# Fitting a helical minibinder to dUTPase

How can a small protein suit a surface that is oily in one place and charged in the next? This site on dUTPase, the enzyme that hydrolyses dUTP, combines helices bearing nonpolar and acidic side chains with a loop rich in aromatic and basic ones. A binder must repay the cost of displacing water from both.

The target sequence is: MDWKQLYNMQKELDRYIEEKNNLENKNVFQEKHLALLVELGELANETRCFKFWSQKPRNEKHIILEEYVDGIHFILSLGIENDFYYMSEEKTAPKYTETEQFIKVFQACTQFHSFPTEANYQVMFESYLQLGKLLGFNEKDIQSAYLQKNEVNFKRQDTGY

The starting minibinder, 63 residues long, is: RRRPTRAEIEAELEELREDIEDLRSFLRAVDEGGIPGVTDDVRAFIELLLFVAIARYRRLRRQ

Here is the predicted structure of the unmutated complex.
Amino acid sequence: MDWKQLYNMQKELDRYIEEKNNLENKNVFQEKHLALLVELGELANETRCFKFWSQKPRNEKHIILEEYVDGIHFILSLGIENDFYYMSEEKTAPKYTETEQFIKVFQACTQFHSFPTEANYQVMFESYLQLGKLLGFNEKDIQSAYLQKNEVNFKRQDTGY
Amino acid sequence: RRRPTRAEIEAELEELREDIEDLRSFLRAVDEGGIPGVTDDVRAFIELLLFVAIARYRRLRRQ
């Protein structure tokens, strides 16, 4: 799947948000990094994968997908800010449990924050897509959900929300 | 999508309180040496989950 279309849409959204909030000349790398970590934690809480003591079911798949896509927005935005663009890799079977993959994503996010290289960006994005596969989301599911969520994000900025 | 009722908000707040207590208890057990094999990165991730749960609780309570 080619992510180029989503990068173009995210670039448009980022420009719109920056204009509406007077951010055009501000470095918000730290804020985007923190926002991505918050989304990762919220996603983990929605899946309940780490709660081995609880029999309460996780949230509905569409709710989890909405939360997952919030992370995609920040990963795309971080790439655009650094002029890094993810190159799709050959699909492989997941090697880790959901809990293990969440931790891999967290490690990749912190590594990219400390060393913002194209190689570390590639690892971060791929690790997040591997998490998506474990949660039952293929790239088509993600792309469709992103487009739907992107429409909502434009509406929120128009109202100052 | 409809706005949650007060009863639904209170039920979520109670669930969040329980989650927060569970995460705190886990971190305490790790710090007391009762859970071998927990790396610094795993501990940091659990701290993030606790932070997120507390932040969500505070936001929901204001509603």

Every structure and binding outcome here is a computed prediction, with no measured affinity behind it. Each round mutates the working design, meaning the best binder so far, and is judged against it. Mutations carry forward only where stated.

## The middle of helix 2

Round 1. The starting design has no reliably modelled position on the target, so its Phe45 has no assignable partners. Would F45I disrupt binding?

Result: Yes, predicted binding suffers. Isoleucine trades a flat ring for a branched chain, but this variant cannot be placed reliably either, so contacts offer no explanation.

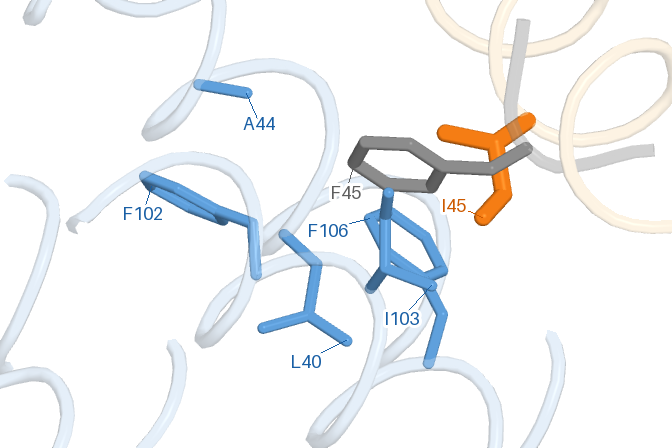
F45I with target Leu40, Ala44, Phe102, Ile103 and Phe106, showing the old side chain in gray, the new one in orange and target residues in blue. Only one of the repeated predictions is pictured each time, with dashes for its possible hydrogen bonds; the discussion ignores those that don't recur across predictions.

Round 2. Binder Ile46 likewise has no established partners. True or false: the I46Y variant would outperform the working design.

Result: True, it is predicted to outperform it, and I46Y is kept. The binder now settles into a defined position, with its Tyr46 against target Phe50. Contact between the two aromatic rings plausibly helps anchor it.

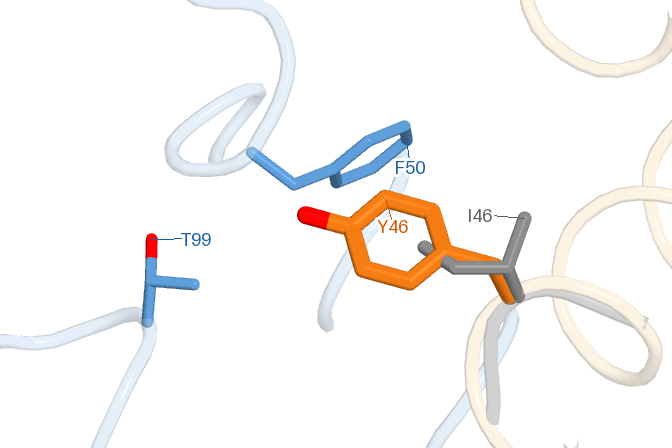
I46Y with target Phe50 and Thr99.

Round 3. In this arrangement, binder Phe45 nestles among target Leu40, Phe102, Ile103 and Phe106. Does F45S tend to improve or spoil binding?

Result: It tends to spoil predicted binding, and the binder's placement becomes uncertain again. Small, polar serine probably leaves this nonpolar pocket unfilled.

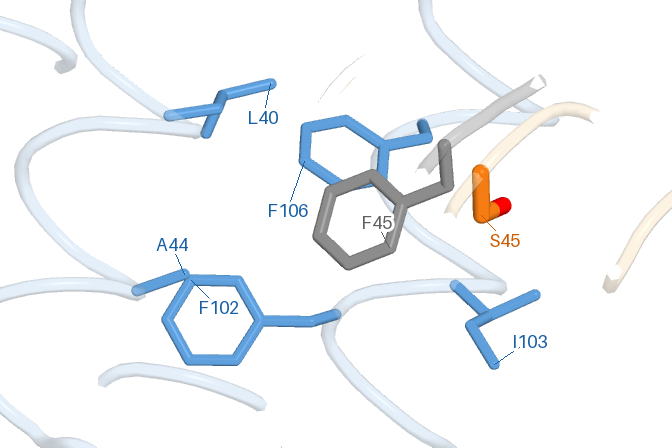
F45S with target Leu40, Ala44, Phe102, Ile103 and Phe106.

Round 4. F45P/V52P replaces the same phenylalanine together with binder Val52, which lies against target Gly41 and Glu42. Might this variant be expected to bind more poorly?

Result: Yes, far poorer binding is expected, and no dependable complex emerges. Proline lacks the backbone NH that a helix uses for hydrogen bonding, so either mutation could distort helix 2.

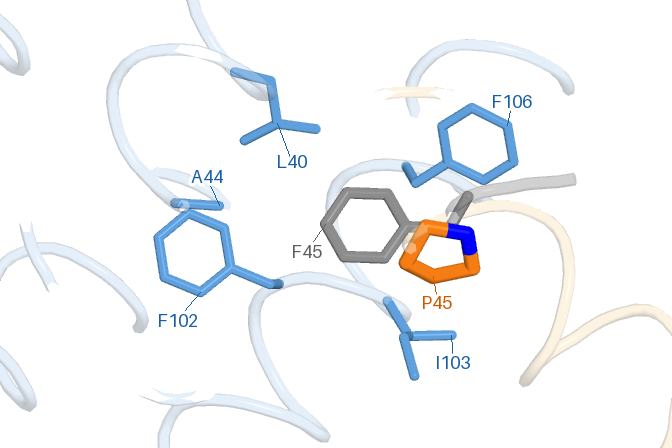
F45P, laid onto the earlier design's pose, with target Leu40, Ala44, Phe102, Ile103 and Phe106.

Round 5. F45Y adds a hydroxyl to the binder ring that touches target Leu40, Phe102, Ile103 and Phe106. Would it disrupt binding?

Result: Yes, predicted binding is severely disrupted, leaving no clear docking position. The pocket may have neither room nor a hydrogen-bond partner for the hydroxyl, so being aromatic is apparently not enough.

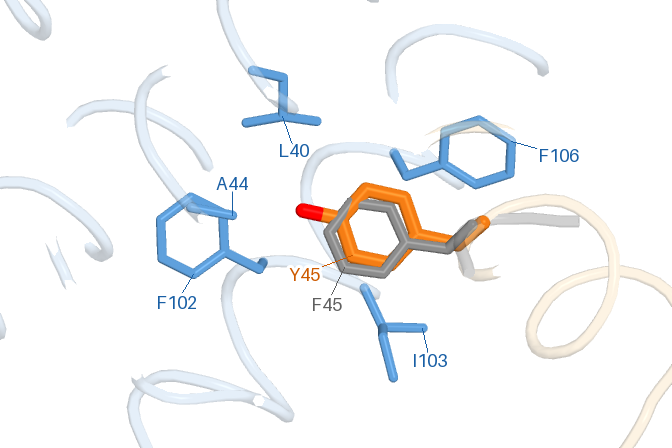
F45Y with target Leu40, Ala44, Phe102, Ile103 and Phe106.

Round 6. Binder Tyr46 rests on target Phe50. True or false: the Y46L variant would outperform the working design.

Result: False, it is predicted to underperform. Leucine finds no lasting partner, and binder Phe45 loses touch with target Ile103. Like the original isoleucine, it may be a poorer match for the target's ring than tyrosine's broad face.

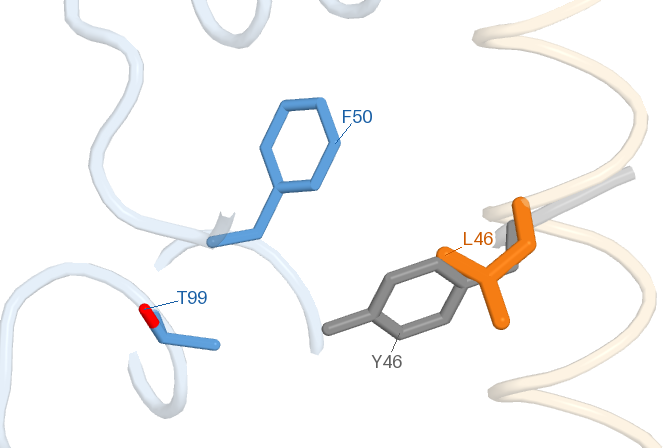
Y46L with target Phe50 and Thr99.

## Both helices and the surface they face

Round 7. Binder Glu15 forms a salt bridge with target Arg48 and leans on target Lys56, while binder Leu49 meets target Gly41 and Phe50. Does E15D/L49A tend to improve or spoil binding?

Result: It improves predicted binding greatly, and both mutations are kept. Binder Asp15 only grazes target Lys56, while binder Ala49 retains target Phe50 and makes a backbone hydrogen bond to target Asn45. Binder Asp19 exchanges contact with target Lys51 for a salt bridge to target Lys56, and binder Phe26 and Phe45 reach target Trp53 and Ala44, respectively. The smaller alanine may let the helices sit closer, though neither mutation can be credited separately.

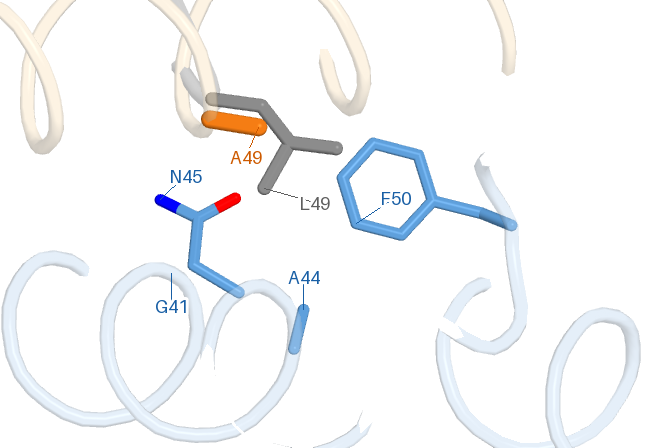
L49A with target Gly41, Ala44, Asn45 and Phe50.

Round 8. Binder Val42 touches target Ile103. Might the V42Y variant be expected to bind more poorly?

Result: Yes, poorer binding is expected. Tyrosine still touches target Ile103, but binder Phe45 loses target Phe106. Extra bulk one helical turn away may nudge that phenylalanine out of its best fit.

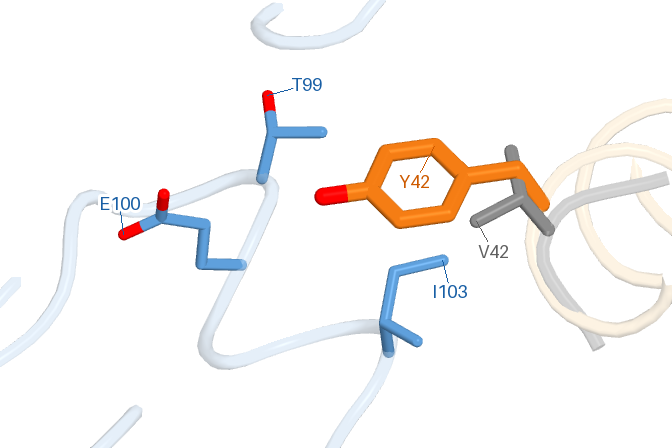
V42Y with target Thr99, Glu100 and Ile103.

Round 9. Binder Tyr46 now contacts target Phe50 and Trp53 and hydrogen-bonds to the backbone of the former. Would Y46R disrupt binding?

Result: Yes, modelled binding falls sharply, and the binder has no settled position. Arginine removes the ring and brings positive charge near an already basic loop, either of which could be costly.

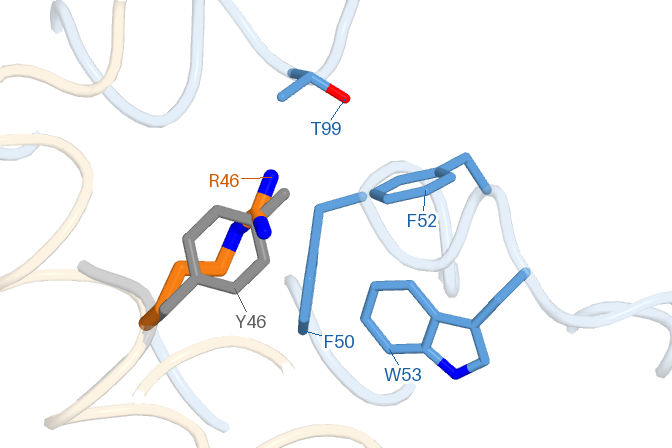
Y46R with target Phe50, Phe52, Trp53 and Thr99.

Round 10. Binder Val52 sits against target Val38, Gly41 and Glu42, and binder Ala53 just brushes target Asn45. True or false: V52Y/A53V would outperform the working design.

Result: False, it is predicted to underperform badly, with no trustworthy placement. Both side chains grow where the binder runs close to a target helix, so crowding by either is plausible.

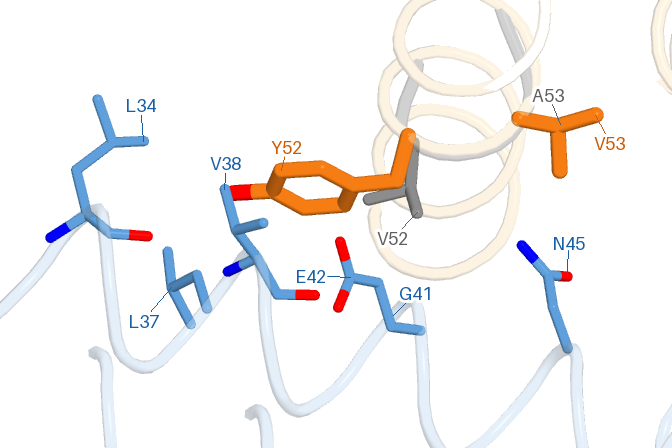
V52Y/A53V, laid onto the earlier design's pose, with target Leu34, Leu37, Val38, Gly41, Glu42 and Asn45.

Round 11. Binder Asp22 touches and hydrogen-bonds to target Trp53, and binder Ala44 meets target Phe106. Does D22I/A44F tend to improve or spoil binding?

Result: It spoils predicted binding by a wide margin. Binder Ile22 stays against target Trp53 without the hydrogen bond, and binder Phe44 finds no stable partner. Binder Phe26 and Tyr46 both lose target Trp53. Binder Asp19 gives up its salt bridge to target Lys56 for contact with target Lys51 and a hydrogen bond to the tryptophan, while binder Asp15 settles against target Lys56. The grip on the loop seems to rearrange unfavorably, and either mutation could be responsible.

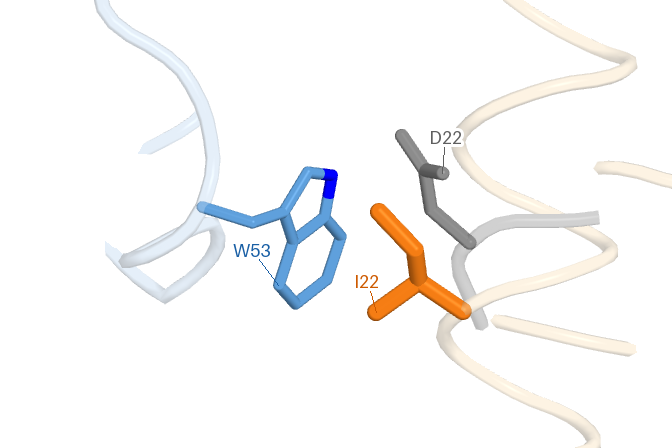
D22I with target Trp53.

Round 12. V52L adds one carbon to the binder side chain facing target Val38, Gly41 and Glu42. Might this variant be expected to bind more poorly?

Result: Yes, much poorer binding is expected, and the complex is no longer well defined. Target Gly41, having no side chain, probably leaves a shallow hollow that accepts valine but not the longer leucine.

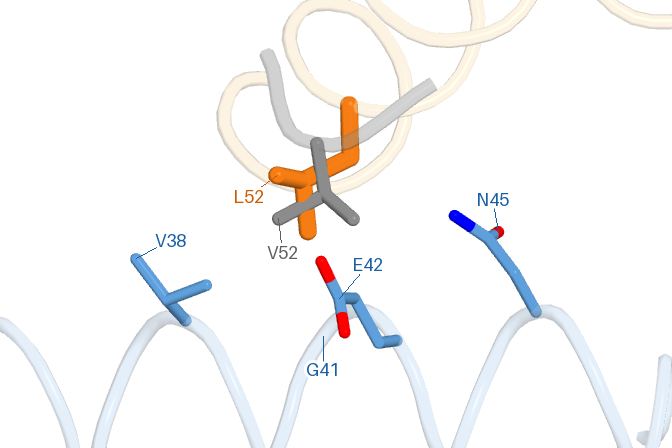
V52L with target Val38, Gly41, Glu42 and Asn45.

Round 13. Binder Leu23 lies against target Trp53. Would L23M disrupt binding?

Result: No, predicted binding looks undisturbed, and the working design keeps leucine. Methionine touches target Phe50 as well as Trp53 with no evident benefit, suggesting that these similarly sized nonpolar residues do the same job.

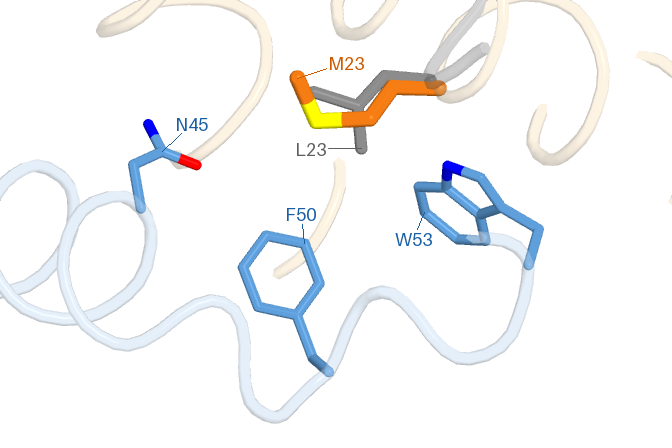
L23M with target Asn45, Phe50 and Trp53.

## Along the face of helix 2

Round 14. Binder Phe45 is now surrounded by target Ala44, Phe50, Phe102, Ile103 and Phe106. True or false: F45D would outperform the working design.

Result: False, its computed binding is far worse, with no convincing docked arrangement. Aspartate likely pays twice, by losing the ring's packing and by bringing a charge into oily surroundings.

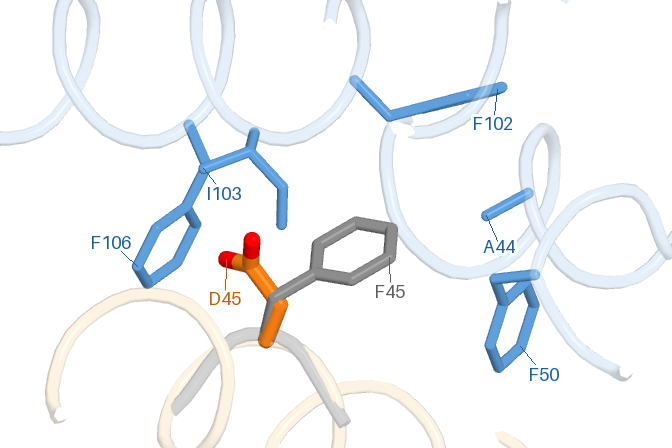
F45D, laid onto the earlier design's pose, with target Ala44, Phe50, Phe102, Ile103 and Phe106.

Round 15. Binder Val42 still rests on target Ile103. Does V42A tend to improve or spoil binding?

Result: It tends to improve predicted binding, and V42A is kept. Alanine preserves the contact with target Ile103. However, binder Asp22 and Tyr46 lose their hydrogen bonds to the target, and binder Phe45 loses target Phe50, so the contacts do not explain the gain. Alanine's small size and strong preference for helices may contribute, which would also fit tyrosine's poorer showing here.

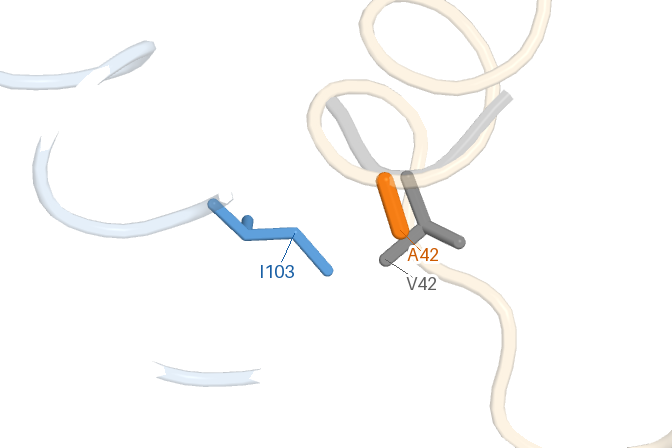
V42A with target Ile103.

Round 16. Binder Tyr46 now touches target Phe50 without a hydrogen bond. In this new setting, might Y46L be expected to bind more poorly?

Result: Yes, far poorer binding is expected. Leucine does reach target Phe50 this time, but binder Phe45 shifts from target Ile103 to target Leu40. Both Y46L rounds lose that isoleucine contact, suggesting that tyrosine also helps position its neighbor.

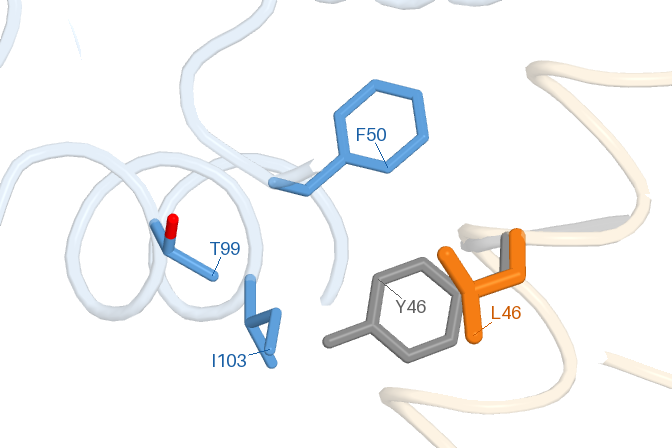
Y46L with target Phe50, Thr99 and Ile103.

Round 17. Binder Leu48 fits against target Leu37, Gly41 and Phe106, while binder Ala53 skims target Asn45. Would L48Y/A53M disrupt binding?

Result: Yes, predicted binding is heavily disrupted, and the binder cannot be placed with confidence. The larger side chains may hold the helices apart, although their separate effects are unknown.

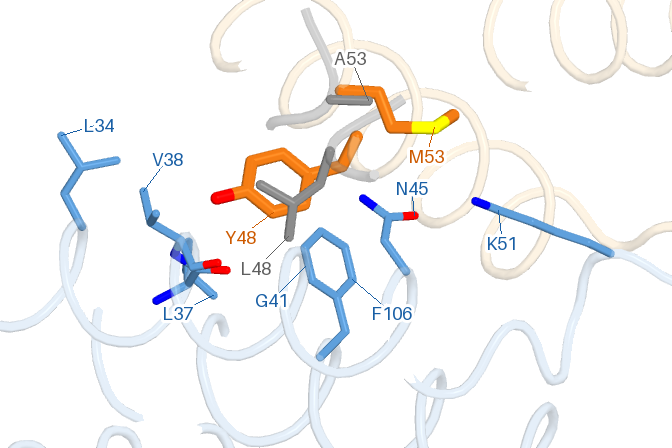
L48Y/A53M with target Leu34, Leu37, Val38, Gly41, Asn45, Lys51 and Phe106.

Round 18. Binder Val52 contacts target Val38, Gly41 and the acidic Glu42. True or false: V52K would outperform the working design.

Result: False, it is predicted to fall far short, with no reliable bound arrangement. Lysine could in principle pair with the glutamate, but like leucine it is probably too long for this spot, and its charge is costly to bury.

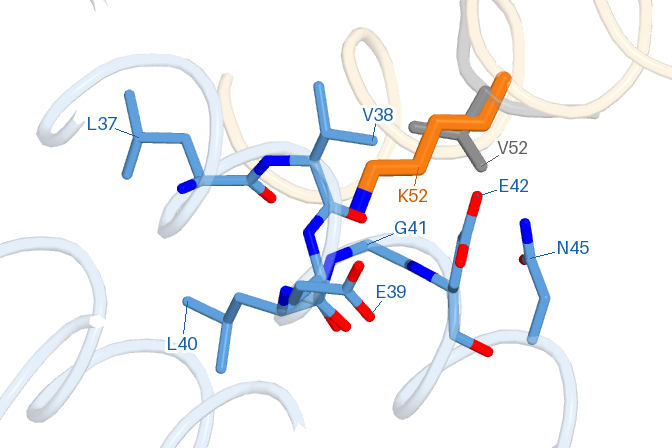
V52K, laid onto the earlier design's pose, with target Leu37, Val38, Glu39, Leu40, Gly41, Glu42 and Asn45.

Round 19. Binder Ala44 and Leu48 share target Phe106, and the leucine also touches target Leu37 and Gly41. Does A44V/L48M tend to improve or spoil binding?

Result: It tends to spoil predicted binding. Both new residues retain target Phe106, and binder Met48 keeps target Leu37 but loses target Gly41, while binder Phe45 gains target Leu40. Looser packing over the glycine or valine's weaker helix preference could account for the decline.

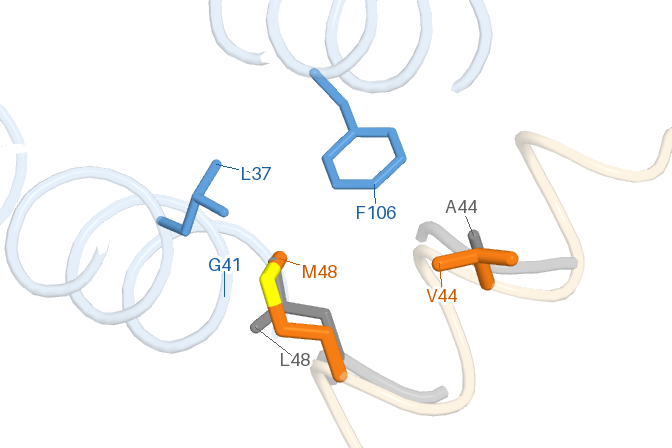
A44V/L48M with target Leu37, Gly41 and Phe106.

## The whole interface

The best design overall comes from round 15 and carries E15D/V42A/I46Y/L49A. It is predicted to bind far better than the start, and its interface is modelled with confidence.

Its sequence is: RRRPTRAEIEAELEDLREDIEDLRSFLRAVDEGGIPGVTDDARAFYELALFVAIARYRRLRRQ

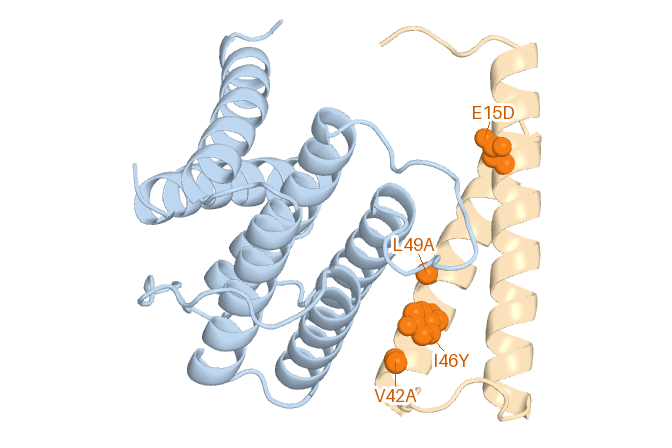
The final complex, with the target in pale blue, the binder in pale orange and the side chains that differ from the start as orange spheres.

What does this target want from a binder? The predictions favor two aromatic anchors on helix 2. Binder Phe45 fills the pocket formed by target Ala44, Phe102, Ile103 and Phe106, and binder Tyr46 lies against target Phe50. Around them, compact nonpolar residues are favored: alanine at binder position 42, valine at 52 and probably alanine at 49, which arrives only alongside E15D. Binder Ala44, Leu48 and Ala53 also seem worth retaining, though that evidence comes from paired mutations.

Helix 1 complements the target's loop in the final model. Binder Asp22, Leu23 and Phe26 gather around target Trp53, with methionine tolerated at binder position 23. Binder Asp15, Glu18 and Asp19 form salt bridges to target Lys56, and the last also pairs with target Arg48 and Lys51, although no round isolates these charges.

The predictions disfavor aliphatic, polar or charged replacements for binder Phe45, even tyrosine, as well as losing the ring at 46, adding bulk at 42 or 52, and probably proline within helix 2. They favor two well-seated rings, with neighbors small enough to let the helix lie close to the target.